# Side-chain replacements in a helical minibinder against a blue copper domain protein

The starting design is a 66-residue minibinder that lays two helices across the loops of a blue (type 1) copper domain-containing protein from a Flavobacteriales bacterium.

Target sequence: MITTAGKRIALPLLLACACLSACSTPEAKDTGAATPEVAKTGHVPTSVAISIAQMKFNPDTVTIQQGDTLIFTNNDVVDHDATALPDSAWTSGPLKPGDSWKVVPGASTEYFCSIHVVMRGDIVVE

Starting binder: NRRRRRERIRRILQLIYYYLVERVNRIVDRLARRASRREREILEEIREIIQETLYDIFLAIRNALQ

Structure prediction before any mutation:
């Protein structure tokens, strides 16, 4: 019988991803370019996007590596913010529709929108 | 003209929305300062309902002004 078993497919695709990593590092400069501390783990700092829409953070839980950047974009029709707990360790301040804001969290934290306090999110830093 | 009037109404809608959201936050926070743990839980549920309702009303009016 025919089984559309999507499980048997994807073998070759994984190889293509491996080629991307090494050759694409254009820049390496700097004090701590490709710095050993970051490169030592084999991790290249990346950016992770969080979309604010429909009164929610999307995704509302993210796991990132130390040094990664979070980019918050307000894709909703009202102002929002992203404010860390406790004590507002960081805050975007008001983000109008269309605004973006970046942060490199130093530690795992919970955050919320201080305008609409029912909106919450979690950041896990590994 | 018509476009200018619609833009003016939209701006007024935004001012009213943020005023009401801010006022709900201030009222709930004031009540919560003297509330028991159980009462604070109820207040937070009420805040959520009111703010979700305000957002839905804002969307409906904004869409009607498109």

On the binder's first helix, Y17 and Y18 rest against the target's V78. Y17 also hydrogen-bonds to target H116, and Y18 to the backbone of D79. Further along, V21 covers target I115 and H116, while N25 hydrogen-bonds to the I115 backbone.

On the second helix, R47 and E48 meet the target's V117 and V118, respectively. Y55 lies against target M55, D76 and V78 and hydrogen-bonds to D76. F58 touches target V77 and V78, and R62 reaches V77.

All structures and outcomes here come from computation, not experiment. Each mutant is made from, and compared with, the best design so far, and replacements always refer to the binder.

## Y17I + Q51L

Given Y17I + Q51L, predicted binding drops sharply. No reliable binding arrangement emerges. Isoleucine cannot reproduce Y17's hydrogen bond to target H116, whereas Q51 only grazes the target to begin with. That makes the lost tyrosine the likelier cause, though the two replacements are not separated.

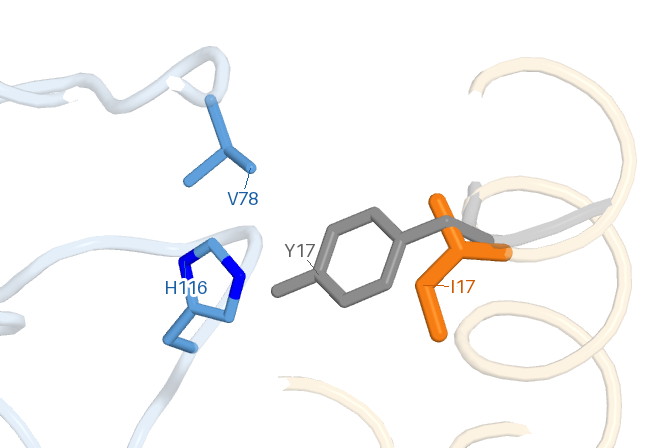
Y17I overlaid on the earlier pose near target V78 and H116, with the old side chain gray, the new one orange and target residues blue. Dashes in these pictures mark polar contacts in a single prediction; the text follows the consensus of the predictions, so the two can differ.

## Y17F + V21L + R47H + F58Q

Carrying Y17F + V21L + R47H + F58Q, the modelled complex appears less stable. F17 has no lasting contact with the target, L21 keeps target H116 but loses I115, H47 only brushes V117, and Q58 keeps V78 but loses V77. Binder Y18 also gives up V78 and its hydrogen bond to D79. New contacts from Y18 to target I115 and from Q51 to target H116 and V118 apparently do not compensate.

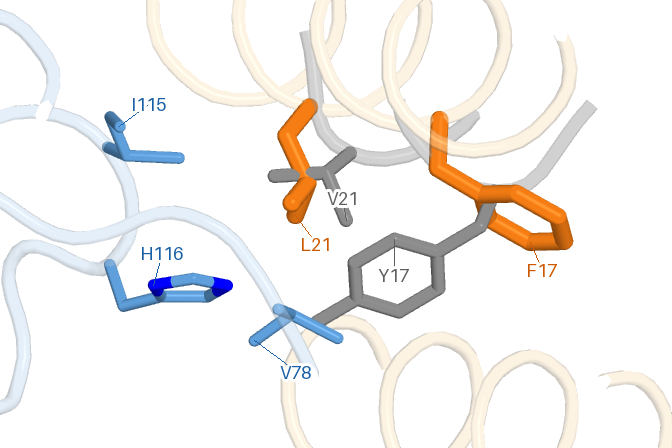
V21L and Y17F beside target V78, I115 and H116.

## V21P

Following V21P, the complex shows severely impaired predicted binding. The valine covers target I115 and H116, but with proline the binder finds no dependable placement. Proline lacks the amide hydrogen a helix needs, so it probably distorts the stretch that presents Y17, Y18 and N25.

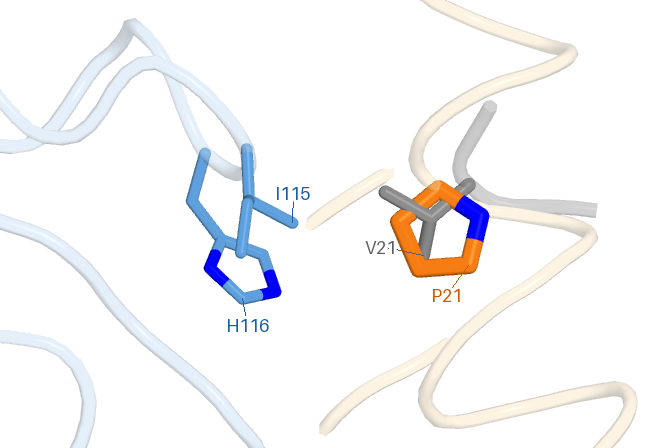
V21P overlaid on the earlier pose, next to target I115 and H116.

## R62T

With R62T, computed binding stays about level. The shorter threonine loses arginine's contact with target V77, but binder L59 picks that residue up, which may offset the loss. The design keeps R62.

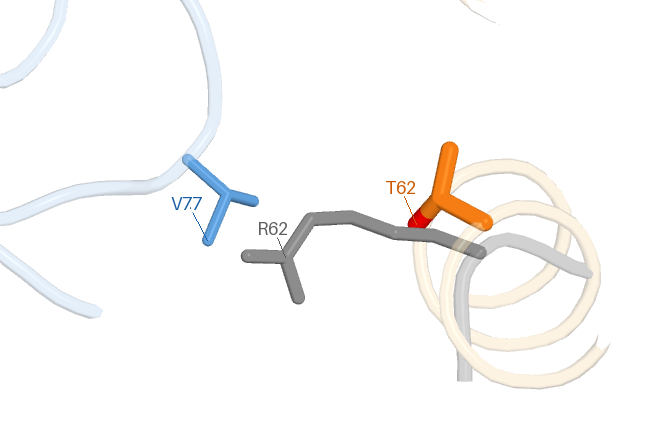
R62T near target V77.

## E48M + Y55E + F58M + R62M

Carrying E48M + Y55E + F58M + R62M, the complex is predicted to be far less stable. It has no convincing bound geometry. Two aromatic rings that cover target V78 disappear together, and E55 would put a negative charge near target D76. Either could hurt, but the four replacements cannot be judged individually.

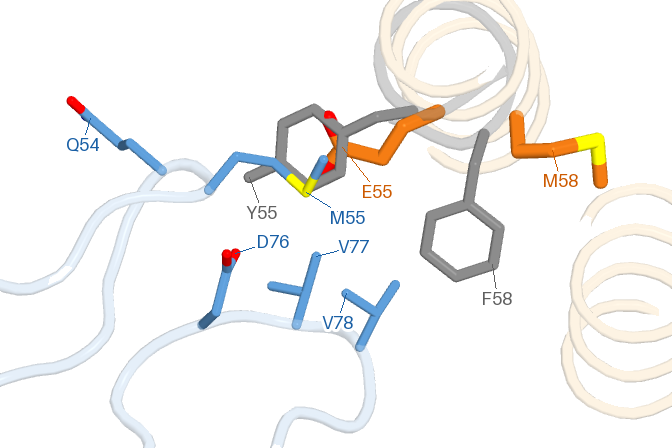
Y55E and F58M overlaid on the earlier pose, with target Q54, M55, D76, V77 and V78.

## Y55F

Following Y55F, predicted binding is badly impaired. The binder no longer docks convincingly, although all it has lost is a hydroxyl. Phenylalanine retains the ring that would lie on target M55 and V78, so the hydrogen bond to target D76 looks like an anchor for the whole interface.

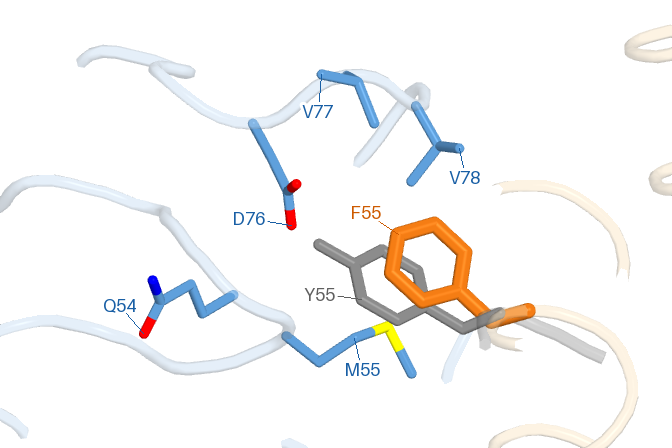
Y55F overlaid on the earlier pose, with target Q54, M55, D76, V77 and V78.

## E52I

Given E52I, predicted binding rises. The glutamate has no persistent target contact, whereas isoleucine packs against target M55 as the binder shifts position. A branched hydrocarbon suits methionine's nonpolar side chain and plausibly extends the patch beside binder Y55. This mutant becomes the best design so far.

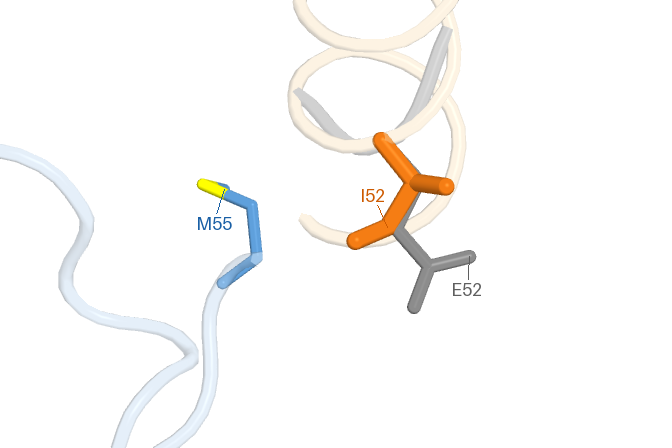
E52I beside target M55, with the old binder overlaid on the new pose.

## F58W

Carrying F58W, the modelled complex appears about as stable as the best design so far. Phenylalanine touches both target V77 and V78, while tryptophan touches only V78. The binder repositions and its Y55 gains contact with V77, so the larger ring seems merely to redistribute the packing. F58 stays.

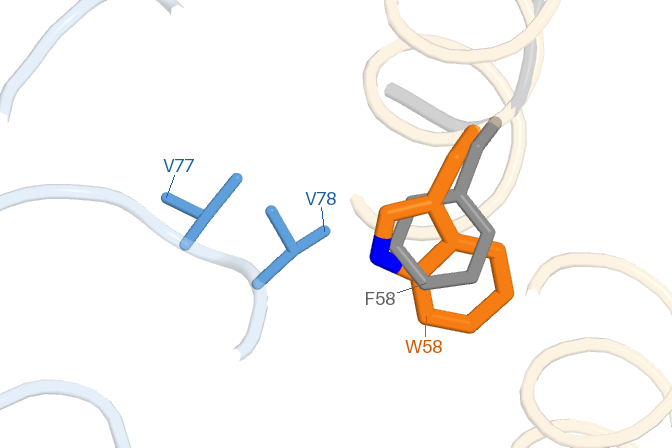
F58W near target V77 and V78, with the old binder overlaid on the new pose.

## N25F + F58W + I61F + R62V

Following N25F + F58W + I61F + R62V, the complex shows much poorer predicted binding. No trustworthy pose remains. F58W is tolerated alone, as is a short residue at 62 in the starting design, and I61 has no regular target contact. Suspicion therefore falls on N25F, which trades a hydrogen bond to the target's I115 backbone for a bulky ring, though a combined effect is possible.

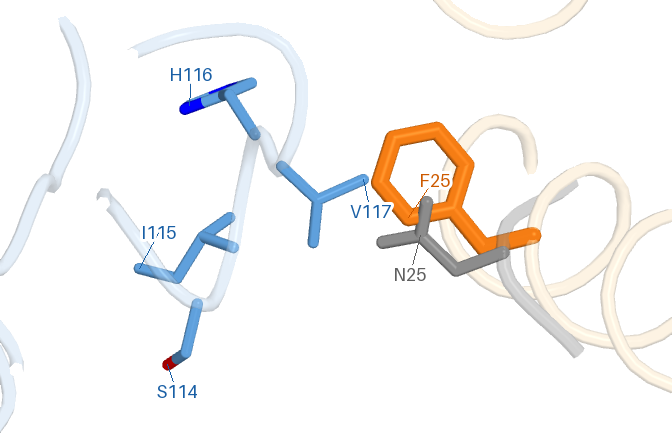
N25F overlaid on the earlier pose, with target S114, I115, H116 and V117.

## L20M + V21I + F58V + L59M

With L20M + V21I + F58V + L59M, computed binding falls steeply. The pose moves, and V58 barely reaches target V78, where phenylalanine covers both V77 and V78. Meanwhile, I21 adds target H116 to its I115 contact, M59 sits more firmly on V77, and position 20 stays off the interface. Losing the ring at 58 may outweigh those gains, but it is not tested alone.

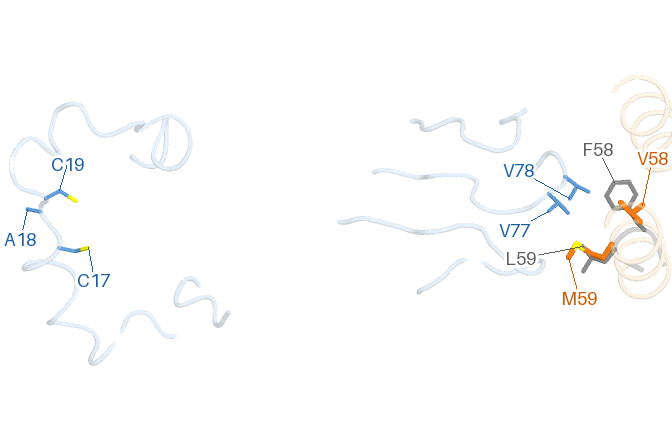
F58V and L59M with target C17, A18, C19, V77 and V78.

## A64V

Carrying A64V, the complex is predicted to be about as stable as before. The pose shifts, but neither alanine nor valine engages the target, so the extra nonpolar bulk seems to have nothing to cover. A64 is retained.

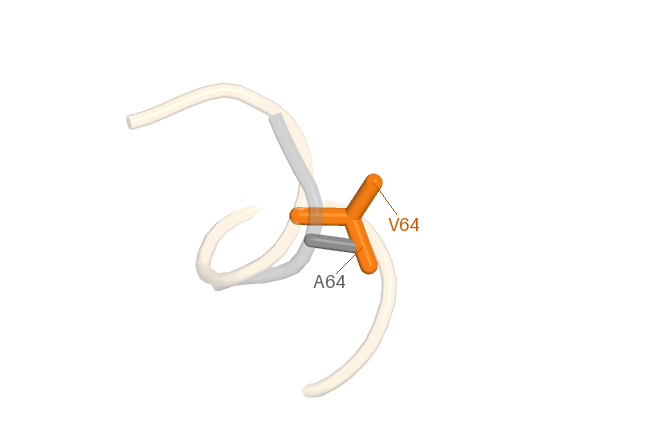
A64V with the old binder overlaid on the new pose and no target residue close enough to draw.

## Y18R

Following Y18R, predicted binding is essentially unchanged. Tyrosine lies against target V78 and D79 and hydrogen-bonds to the D79 backbone. Arginine instead forms a salt bridge with D79 and touches target I115. The binder also shifts, pulling its I52 off target M55, so the gains and losses may cancel. Y18 stays.

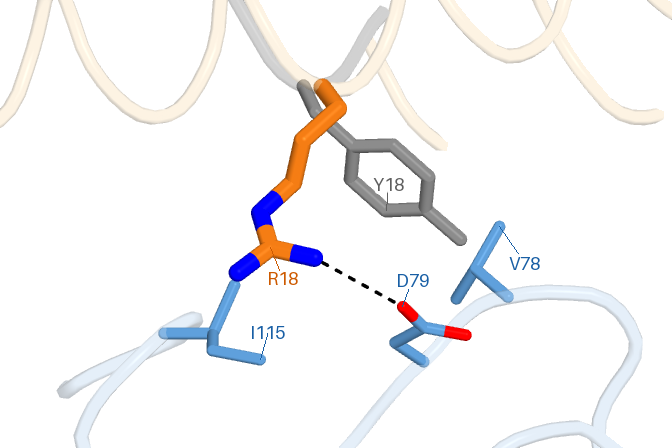
Y18R with target V78, D79 and I115.

## L13N + Y17V

Given L13N + Y17V, predicted binding drops a long way. The binder has no well-defined position on the target. L13 makes no sustained contact, while valine at 17 offers neither the ring for target V78 nor the hydroxyl for H116. Every mutant lacking Y17 fares worse, although each carries other replacements too.

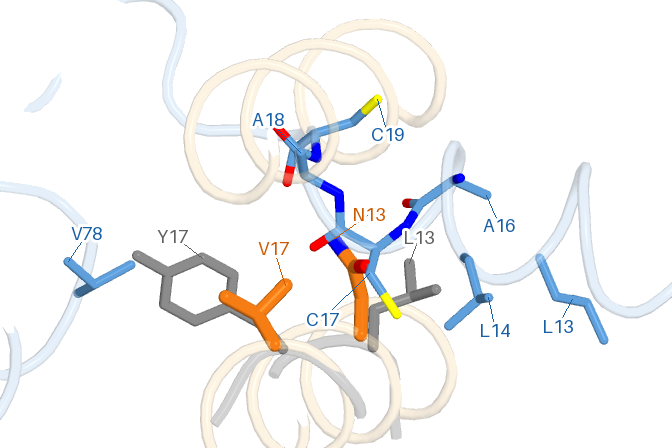
Y17V and L13N overlaid on the earlier pose, with target residues including L13, L14, C17 and V78.

## Q14K + R62Y

Carrying Q14K + R62Y, the modelled complex appears more stable. Q14 only skims target V77, whereas K14 hydrogen-bonds to its backbone in an adjusted pose. Y62 keeps the V77 contact that arginine makes, now with a ring that may suit valine better. Either replacement could be responsible, and both join E52I in the best design so far.

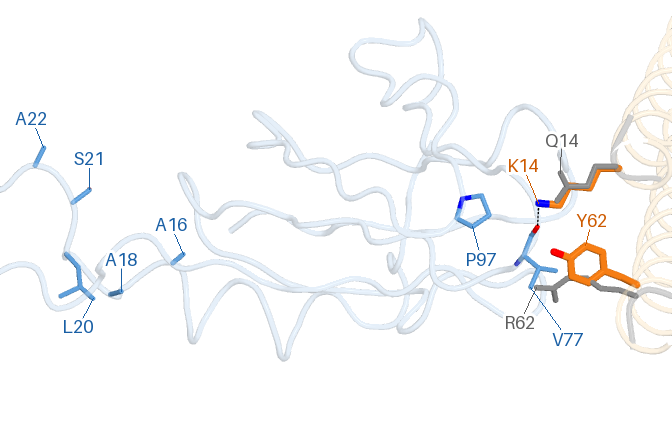
R62Y and Q14K with target residues including A18, L20, V77 and P97.

## E22R + A60R

Following E22R + A60R, the complex shows roughly unchanged computed binding. Neither position holds a contact with the target before or after, so the added positive charge apparently finds no partner. Neither replacement is kept.

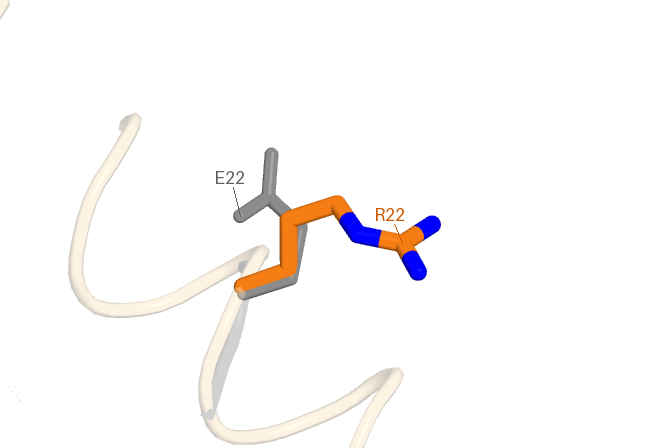
E22R, with no target residue close enough to draw.

## Q51K + Y55R

With Q51K + Y55R, predicted binding falls heavily. No credible docking arrangement is found. In the best design so far, Q51 lies against target H116 and V118, and Y55 still bonds to target D76. Arginine could in principle pair with that aspartate, but it probably cannot match tyrosine's geometry and packing. K51 may also contribute.

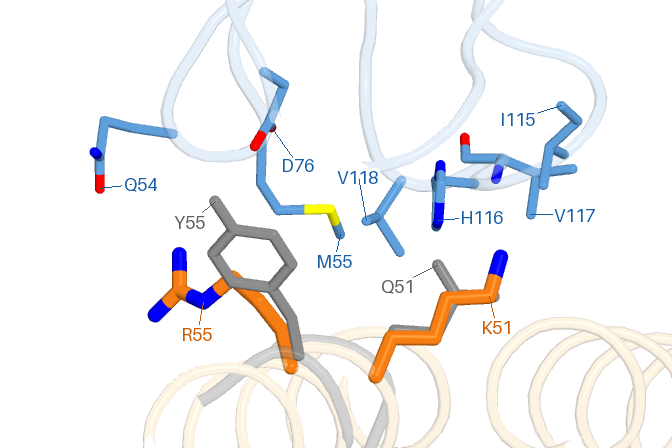
Y55R and Q51K overlaid on the earlier pose, with target residues including M55, D76, H116 and V118.

## R3E + R10I + L15R + R26Y

Carrying R3E + R10I + L15R + R26Y, the complex is predicted to be more stable. None of these first-helix positions has a steady target contact before or after. Binder F58 regains its contact with target V77, but the contacts do not explain how these replacements help. All four are kept.

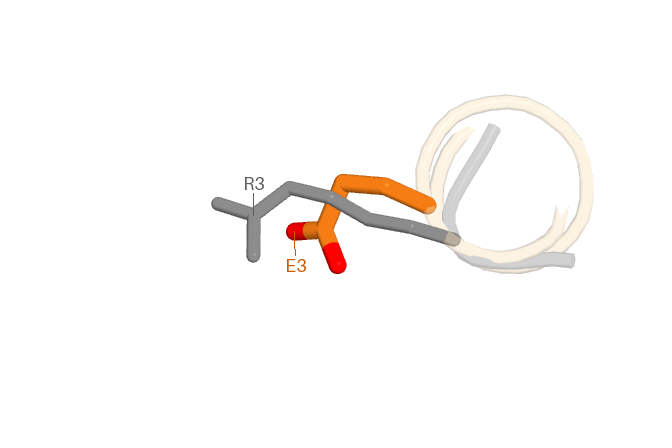
R3E with the old binder overlaid on the new pose and no target residue close enough to draw.

## The resulting design and what the target wants

The best design overall carries R3E + R10I + Q14K + L15R + R26Y + E52I + R62Y. It is predicted to bind far better than the starting design, with a confidently modelled interface.

Final binder: NRERRRERIIRILKRIYYYLVERVNYIVDRLARRASRREREILEEIREIIQITLYDIFLAIYNALQ

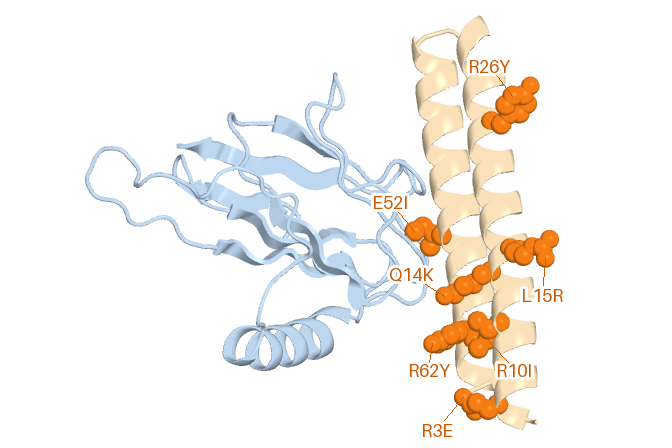
The whole final complex, with the target pale blue, the binder pale orange and side chains that differ from the start as orange spheres.

The predictions favor aromatic packing around the target's V77 and V78, secured by hydrogen bonds. The clearest requirement is tyrosine at binder position 55, with its hydroxyl on target D76. Y17, bonded to target H116, also looks important, as does an aromatic ring at 58, though both conclusions lean on combined replacements. Position 18 accepts either tyrosine or arginine opposite target D79.

Around that core, the models prefer nonpolar I52 against target M55 and the pairing of K14 and Y62 at target V77. They retain a compact hydrophobic residue at 21 and a hydrogen-bonding asparagine at 25 for target I115, with R47 and E48 against target V117 and V118.

The predictions argue against proline at 21, against losing the hydroxyl at 55 or putting a charge there, and, less directly, against small aliphatic residues at 17 or 58 and a bulky ring at 25.